Designing an antibody Fv against ribosomal protein uL14

The target is large ribosomal subunit protein uL14 from Elusimicrobium minutum.

Target sequence: MIQLRSIINVADNSGARKVQCFKVRGGHHRDIATLGDVIMCSVRDAIPTSSIKKGDVVRAVVVRVAREKRRKDGSYIRFDENAVCIINENGEPKGTRVFGPIARELRDKNFLKIISLAPEVI

Starting Fv, numbered sequentially along each chain: VH: QVQLVQSGAEVKKPGASVKVSCKASGYIFKRYDLHWVRQAPGQGLEWMGRIKPSNGDTKYAPRLQDRVTMTRDTSTSTVYMELSSLRSEDTAVYYCARYETWDQEEFYWGQGTTVTVSS VL: DVVMTQSPLSLPVTLGQPASISCKSSQSLVLGDGRINLNWFQQRPGQSPRRLIYEASNRDSGVPDRFSGSGSGTDFTLKISRVEAEDVGVYYCMQGLNGLFTFGQGTRLEIK

The two are predicted to dock like this:
């Protein structure tokens, strides 16, 4: 799970490398994000030639969490990191590639384009 | 609580410029986009543009892009909308608004600023 | 550019009767997570606009339950189940895709 002020790796080729979460979508009281949640972030690190710059406000969706999440069938999922993909204002991926596996919960949340860009969905 | 407080009413002659301010409070100014919307008497609502306070990035309505400029001052948490080459049809109430497409639940208006363009 | 088209533009209604306002967009308003970017505003005579509905169907705070929104994709409807005198005004649909607002032309609701 991801908390406010967490610094998170970016798992796409959008140009952002690390972002810091400052808001979780869904109202004033949300301070924890998990798989498939949309968060608002400030860019903490970016590729120097990127159109995305350090300090920019970006939107992102959580694609990996390092902490175990229990699924409805009783199994658990955990990744080796927390990671996000950058999305535009309409919720579509900003990058053209997603690096590494992403959680299948994104399909349940209708992030089908991000699913299609990932090498593996688990 | 979120507040957007706009500058006072203005009376201008055709050909002049007007600059309306919108002071934001109750949230971190750089984190949210601000929009400008106007309404001429008896007319519908017209979006003019928006500014991202984080970096100053702007988008303007195509009909107005040659005449409108939006700026911000992060030290005072204030955005400005300047409209040049004023015409009588620019007579309207001008509103600033805070709105994010990704989190639609929150929407805030300023109180509106009446601009009258007459000779 | 997204074009928002409302119908009717003028809507005379008898007190206590239902009212229905249509809004069509020139492109889909469905976001990348399946939520819909469609808002309804009410403007009473002499007042600033007030938002009634967001995400096509969610009532904003303090909005009476006689107001409801529905629709999907490009076709949306605002319904008032029983029109009251205080409902007189102009109603606008609005979309905000790409952080760019587009308003419909407005529908003037009057009591006949």
């Amino acid at each position: 799970m991801i908390q406010l002020r967490s610094i998170i790796n970016v798992a796409d080729n959008s140009g952002a490398r690390k972002v810091q979460c400052f808001k979780v979508r869904g109202g004033h009281h949300r301070d924890i994000a998990t798989l498939g949640d949309v968060i608002m972030c400030s860019v903490r690190d970016a590729i120097p030639t990127s159109s995305i710059k350090k300090g920019d406000v970006v939107r992102a969706v959580v694609v990996r969490v390092a902490r175990e999440k229990r699924r409805k069938d009783g199994s658990y999922i955990r990744f080796d990191e927390n990671a996000v993909c950058i999305i535009n204002e309409n919720g579509e991926p900003k990058g053209t590639r997603v690096f590494g596996p992403i959680a299948r919960e994104l399909r349940d949340k209708n992030f089908l384009k991000i699913i299609s860009l990932a090498p593996e969905v688990i | 609580q979120v507040q957007l407080v706009q500058s006072g009413a203005e009376v201008k002659k055709p050909g002049a410029s007007v600059k309306v301010s919108c002071k934001a409070s109750g949230y971190i100014f750089k984190r949210y986009d601000l929009h400008w919307v106007r309404q001429a008497p008896g007319q519908g609502l017209e979006w003019m543009g928006r500014i991202k306070p984080s970096n100053g990035d702007t988008k303007y309505a195509p009909r107005l892009q040659d005449r409108v400029t939006m700026t911000r001052d992060t030290s005072t948490s204030t955005v400005y909308m300047e409209l040049s080459s004023l015409r009588s049809e620019d007579t309207a109430v001008y509103y600033c608004a805070r709105y994010e497409t990704w989190d639609q639940e929150e929407f805030y208006w300023g109180q509106g600023t009446t601009v009258t363009v007459s000779s | 550019d997204v074009v928002m088209t409302q119908s009717p533009l003028s809507l005379p209604v008898t007190l206590g009767q239902p009212a229905s306002i249509s809004c069509k967009s020139s492109q889909s308003l469905v976001l990348g997570d399946g939520r819909i970017n469609l808002n309804w505003f009410q403007q009473r005579p002499g007042q600033s606009p007030r938002r009634l509905i967001y995400e096509a169907s969610n009532r904003d705070s303090g909005v009476p339950d006689r107001f409801s929104g529905s629709g999907s994709g490009t076709d949306f409807t605002l319904k008032i189940s029983r029109v009251e005198a205080e409902d007189v005004g102009v109603y606008y649909c609005m979309q905000g895709l790409n952080g760019l607002f587009t308003f419909g032309q407005g529908t003037r609701l009057e009591i006949k």

Every structure and outcome here is a computed prediction, plausible but unverified by experiment.

Problem 1. With the starting Fv as the reference, is the prediction gain, loss or no change from heavy-chain R31F plus light-chain D33Y and R35K?

Solution. Essentially no change, so the reference stays. Heavy-chain F31 keeps contact with target F22 and adds V57. Light-chain Y33 gives up a salt bridge to target R25 but adds contact with G91, while light-chain K35 eases the crowding of positive charges at that arginine. These effects may cancel.

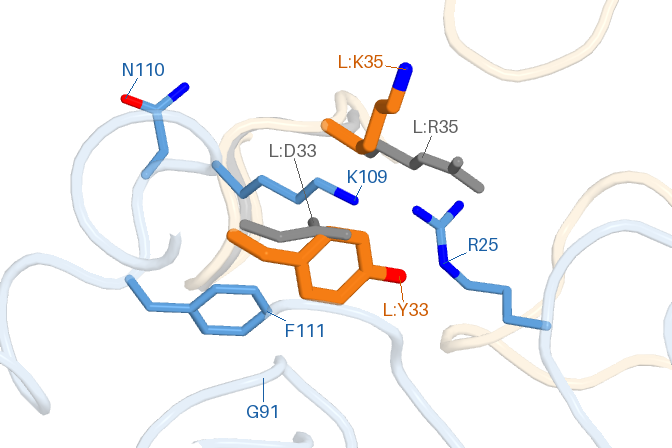
Light-chain D33Y and R35K near target R25, G91 and F111, with old side chains gray, new ones orange and target residues blue. In every panel, a dashed line is a polar contact in that particular model; some don't hold up in repeat predictions, and the text doesn't count them.

Problem 2. If the reference acquires light-chain N98Q, which way does predicted binding move?

Solution. Downward. Light-chain N98 hydrogen-bonds to target N90 through both backbone and side chain. Glutamine makes only a backbone bond, to target E89, and the binder shifts. Its extra methylene probably carries the amide out of position.

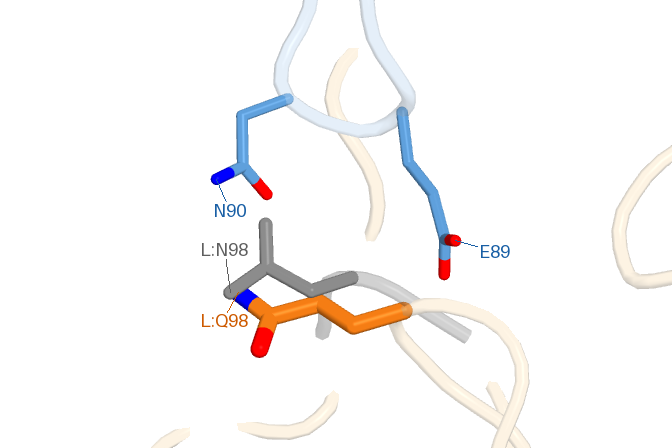
Light-chain N98Q beside target E89 and N90.

Problem 3. Does heavy-chain D103Y give the target a stronger predicted partner than the reference?

Solution. No, an equivalent one. Tyrosine loses the salt bridge to target K23, stays against R25 and adds G26. Heavy-chain E100 also loses its bridge to target R59, which gains a hydrogen bond from heavy-chain T101. The exchanges appear to balance.

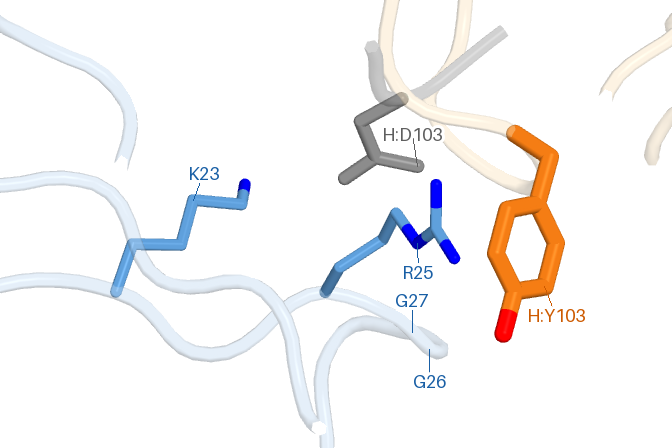
Heavy-chain D103Y with target K23, R25 and G26.

Problem 4. Would dropping heavy-chain K30R from the panel mean missing a better binder?

Solution. Yes, predicted binding improves slightly, and this mutant becomes the reference. Lysine only grazes target V57, whereas arginine hydrogen-bonds to the backbone of target G55. The longer reach of its guanidinium group may explain the small gain.

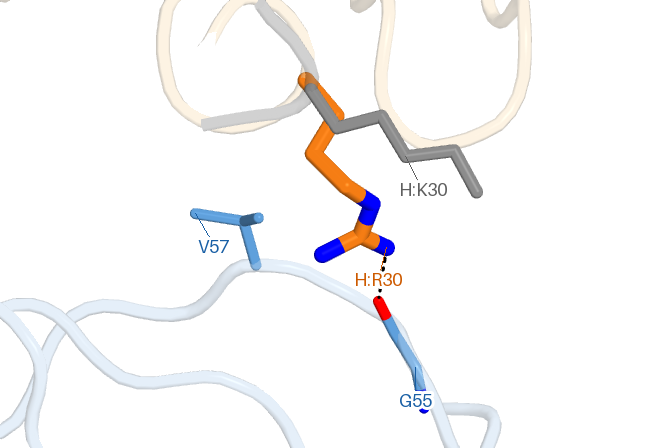
Heavy-chain K30R near target G55 and V57.

Problem 5. Gain, loss or no change from heavy-chain W102L?

Solution. A predicted gain, and the swap joins the reference. In this CDR-H3 position, tryptophan lies against target K23, R25, V38, M40 and R59. Leucine keeps the backbone hydrogen bond to R25 and the contact with R59, but settles against target I87, E89, N90 and G91. Heavy-chain Y32 and E100 now reach target M40. The smaller side chain seems to fit beside the target's loop while letting other residues close in.

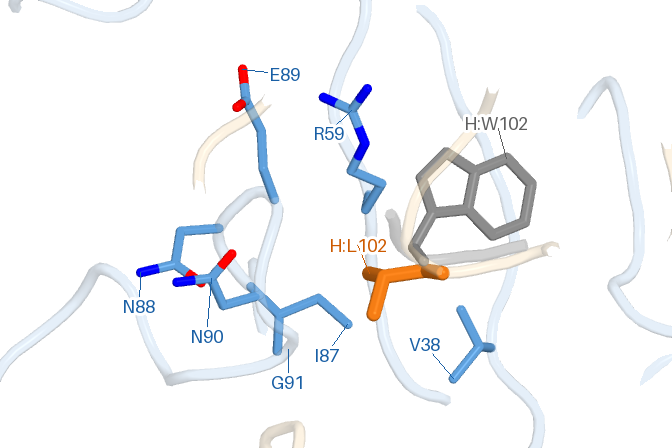
Heavy-chain W102L among target V38, R59, I87 and E89 to G91.

Problem 6. Suppose the reference takes on heavy-chain E105H. Where does predicted binding go?

Solution. Probably nowhere. Glutamate only skims target G26 and G27, and histidine only skims H28, so there is apparently little to win or lose.

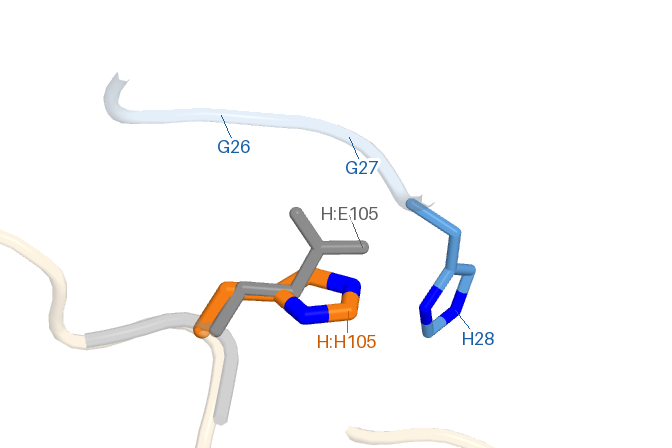
Heavy-chain E105H near target G26, G27 and H28.

Problem 7. Do heavy-chain S54V and E100M with light-chain G32E make a stronger predicted partner?

Solution. No, a far weaker one. Heavy-chain M100 trades contact with target M40 and a salt bridge to R59 for contact with V57, while heavy-chain position 54 remains marginal. Light-chain E32 keeps its backbone bond to target N90 and pairs with K113, but approaches the negative E92. The binder shifts. Lost packing and charge repulsion are both plausible causes, and this mutant cannot separate them.

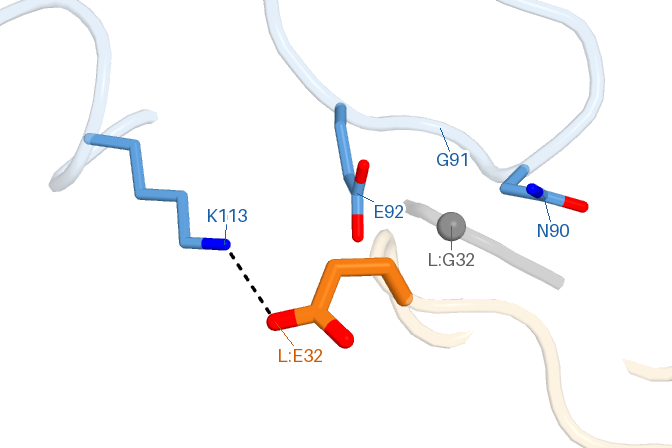
Light-chain G32E near target N90, E92 and K113, with the old binder overlaid on the new pose.

Problem 8. If heavy-chain L102R is left off the panel, is a better binder missed?

Solution. No, predicted binding falls sharply. Arginine hydrogen-bonds to the backbone of target E89, but forfeits leucine's packing and the backbone bond to R25. It also brings a positive charge close to target R59, which probably adds to the cost.

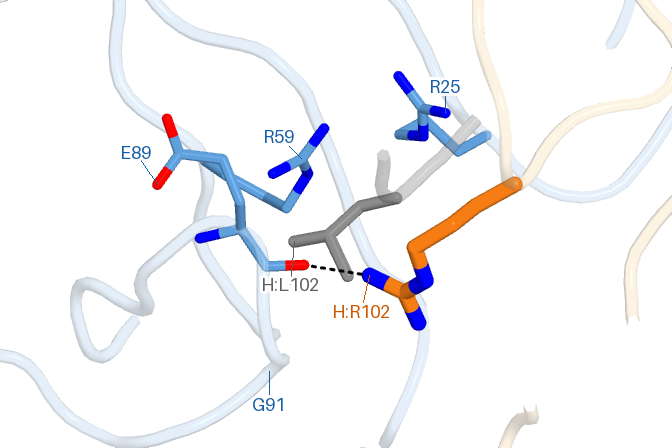
Heavy-chain L102R near target R25, R59 and E89, with the old binder overlaid on the new pose.

Problem 9. Gain, loss or no change from heavy-chain R31H with light-chain V30I and R35H?

Solution. A slight predicted gain, and all three swaps enter the reference. Heavy-chain H31 rests on target F22 as arginine does, and light-chain position 30 has no lasting target contact either way. Light-chain H35 draws back from target R25, ending a close approach between two arginines. Reduced repulsion may help, though no swap is isolated.

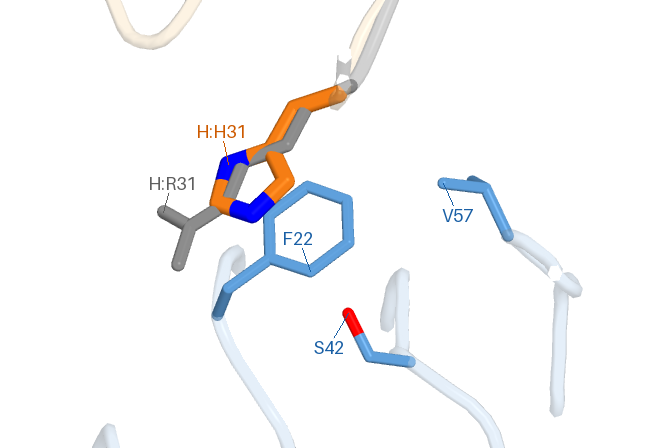
Heavy-chain R31H beside target F22, S42 and V57.

Problem 10. With heavy-chain D33N and E105T and light-chain N98D added, which direction does predicted binding take?

Solution. It stays about flat. Heavy-chain N33 sheds both an attraction to target R59 and a repulsion from E89, perhaps an even trade. Heavy-chain position 105 stays peripheral. Light-chain D98, similar to asparagine in length, preserves the hydrogen bonding to target N90 that glutamine loses.

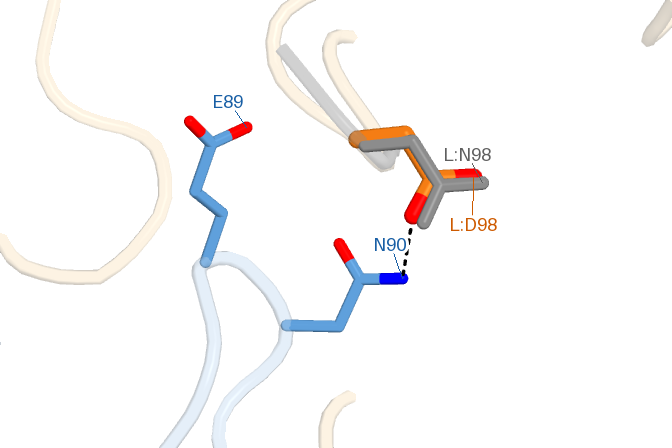
Light-chain N98D beside target E89 and N90.

Problem 11. Is the mutant with heavy-chain E100Y and E106Y and light-chain H35Q a stronger predicted partner?

Solution. No, a weaker one. Heavy-chain Y100 leaves target M40 and leans on R59 and E89 without a salt bridge. Heavy-chain Y106 loses the bridge to target K23 and finds no steady replacement. Light-chain Q35, like histidine, hardly meets target R25. Removing two acids from a basic surface may be responsible, although each bridge disappears without penalty in an earlier mutant.

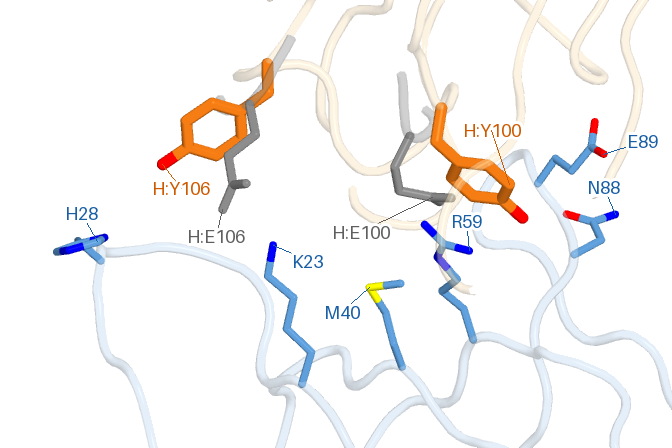
Heavy-chain E100Y and E106Y with target K23, M40, R59 and E89.

Problem 12. Would a panel without heavy-chain E105R overlook a better binder?

Solution. No, predicted binding is about the same. Arginine turns a glancing contact into a hydrogen bond with the backbone of target G26. At the rim of the interface, that bond may be worth little more than one to water.

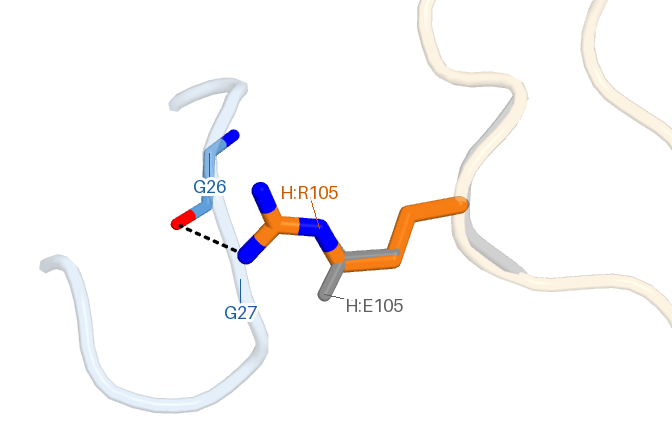
Heavy-chain E105R near target G26 and G27.

Problem 13. Gain, loss or no change from light-chain H35K?

Solution. No real change is predicted. Lysine sits more closely against target R25, and heavy-chain D33 loses its bridge to target R59. Since a positive charge returns here without evident cost, charge relief is an uncertain explanation for Problem 9.

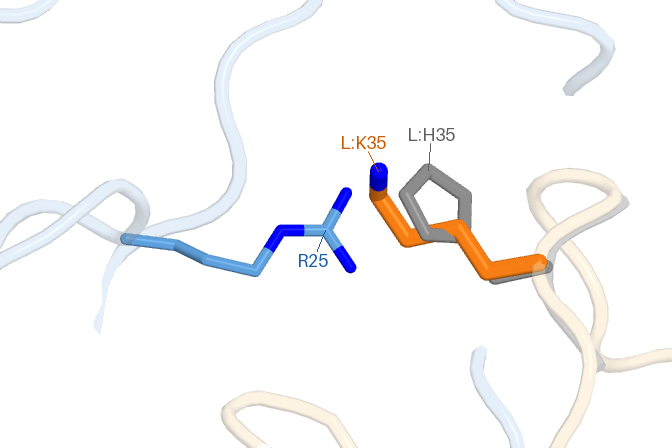
Light-chain H35K beside target R25.

Problem 14. If the reference acquires heavy-chain L102Y and D103Q and light-chain G32H, how does predicted binding move?

Solution. Steeply downward. Heavy-chain Y102 hydrogen-bonds to the target backbone at E89 and G91 but loses leucine's contact with I87 and N90. Heavy-chain Q103 exchanges the salt bridge to target K23 for bonds to the backbone of V24 and G26. Light-chain H32 bonds to target N110 and touches F111, giving up glycine's backbone bond to N90. The new contacts seemingly fail to repay a disturbed hold around target N90, but no single swap can be blamed.

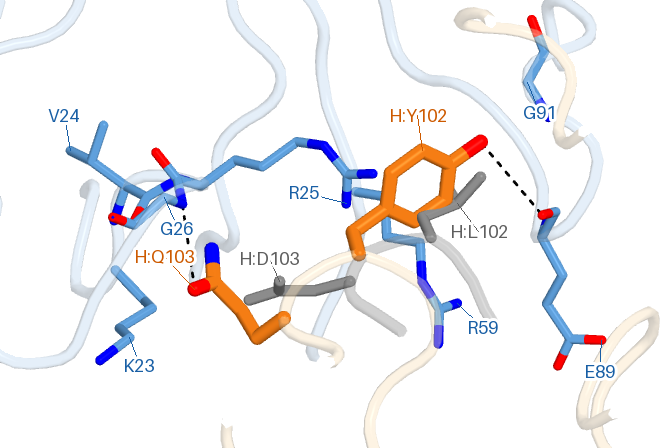
Heavy-chain L102Y and D103Q with target K23 to G26, R59, E89 and G91.

Problem 15. Does the target get a stronger predicted partner from heavy-chain D33N with light-chain D33N and N98D?

Solution. No, a weaker one. Heavy-chain N33 and light-chain D98 behave as in Problem 10, where they are tolerated. Suspicion therefore falls on light-chain N33, which stays against target F111 but cannot form the salt bridge to R25.

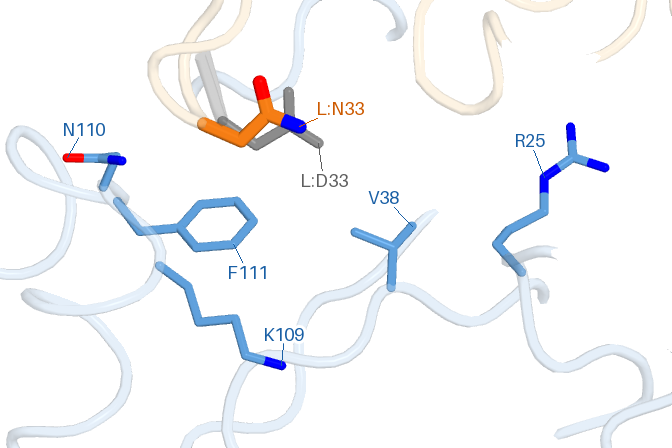
Light-chain D33N near target R25 and F111.

Problem 16. Would omitting the mutant with heavy-chain R30W, Y32Q and E100V mean missing a better binder?

Solution. No, predicted binding declines greatly. Heavy-chain W30 lies against target V57, which arginine only brushes in this reference. Heavy-chain Q32 and V100 both leave target M40, and valine touches R25 instead of pairing with R59. Heavy-chain L102 also loses its backbone bond to target R25. Together, the swaps probably unsettle the centre of the interface.

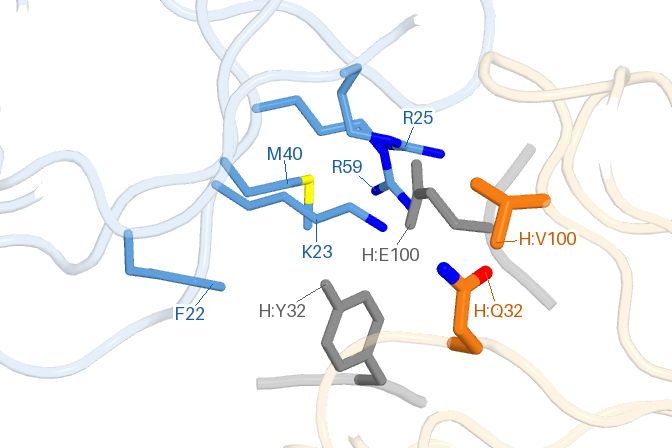
Heavy-chain E100V and Y32Q with target K23, R25, M40 and R59.

Problem 17. Gain, loss or no change from light-chain D33H?

Solution. A predicted loss. Histidine keeps contact with target F111 but loses the salt bridge to R25, which pairs with heavy-chain E100 instead. This single swap supports a preference for aspartate here. Tyrosine is tolerated in Problem 1, perhaps because the accompanying swaps or the earlier reference compensate.

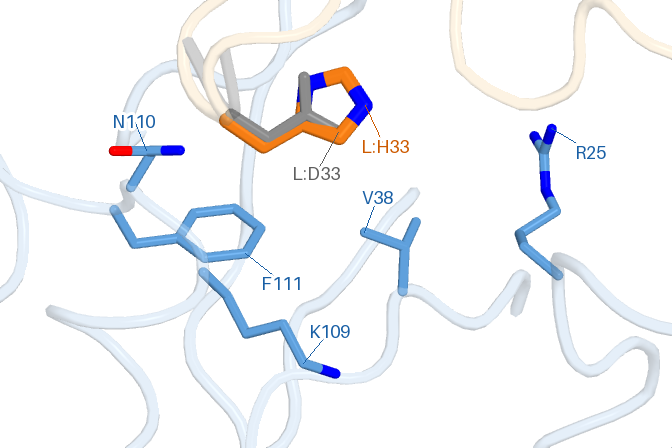
Light-chain D33H near target R25, V38 and F111.

The best design is the reference from Problem 9, carrying heavy-chain K30R, R31H and W102L and light-chain V30I and R35H. It is predicted to bind far better than the start, and its interface is modelled with confidence.

Final Fv: VH: QVQLVQSGAEVKKPGASVKVSCKASGYIFRHYDLHWVRQAPGQGLEWMGRIKPSNGDTKYAPRLQDRVTMTRDTSTSTVYMELSSLRSEDTAVYYCARYETLDQEEFYWGQGTTVTVSS VL: DVVMTQSPLSLPVTLGQPASISCKSSQSLILGDGHINLNWFQQRPGQSPRRLIYEASNRDSGVPDRFSGSGSGTDFTLKISRVEAEDVGVYYCMQGLNGLFTFGQGTRLEIK

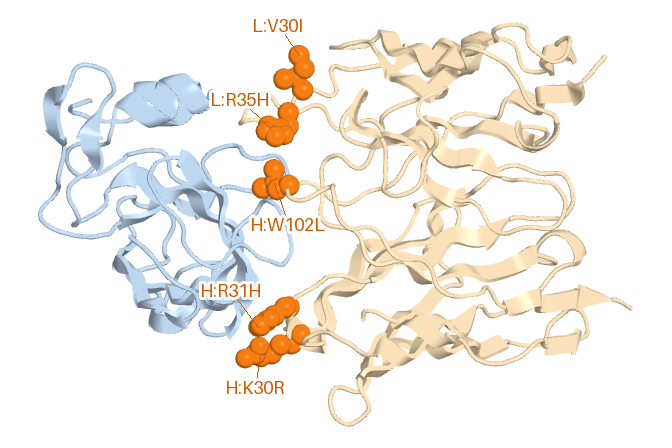
The final complex, with the target pale blue, the binder pale orange and side chains that differ from the start as orange spheres.

The predictions favor a compact hydrophobic leucine at heavy-chain 102, against target R59, I87 and the E89 to G91 loop, with heavy-chain Y32 and E100 covering target M40. They favor acids facing the target's basic residues, most clearly light-chain D33 at target R25 and, judging only from combined swaps, heavy-chain E100 at target R59. Target N90 is best met by light-chain G32 and a short asparagine or aspartate at light-chain 98. Arginine at heavy-chain 30 helps slightly, while heavy-chain 105 accepts varied side chains.

The swaps to avoid are arginine at heavy-chain 102, glutamine at light-chain 98 and histidine, or probably asparagine, at light-chain 33. Every combination replacing heavy-chain E100 or light-chain G32 also lowers predicted binding, even when it adds new contacts.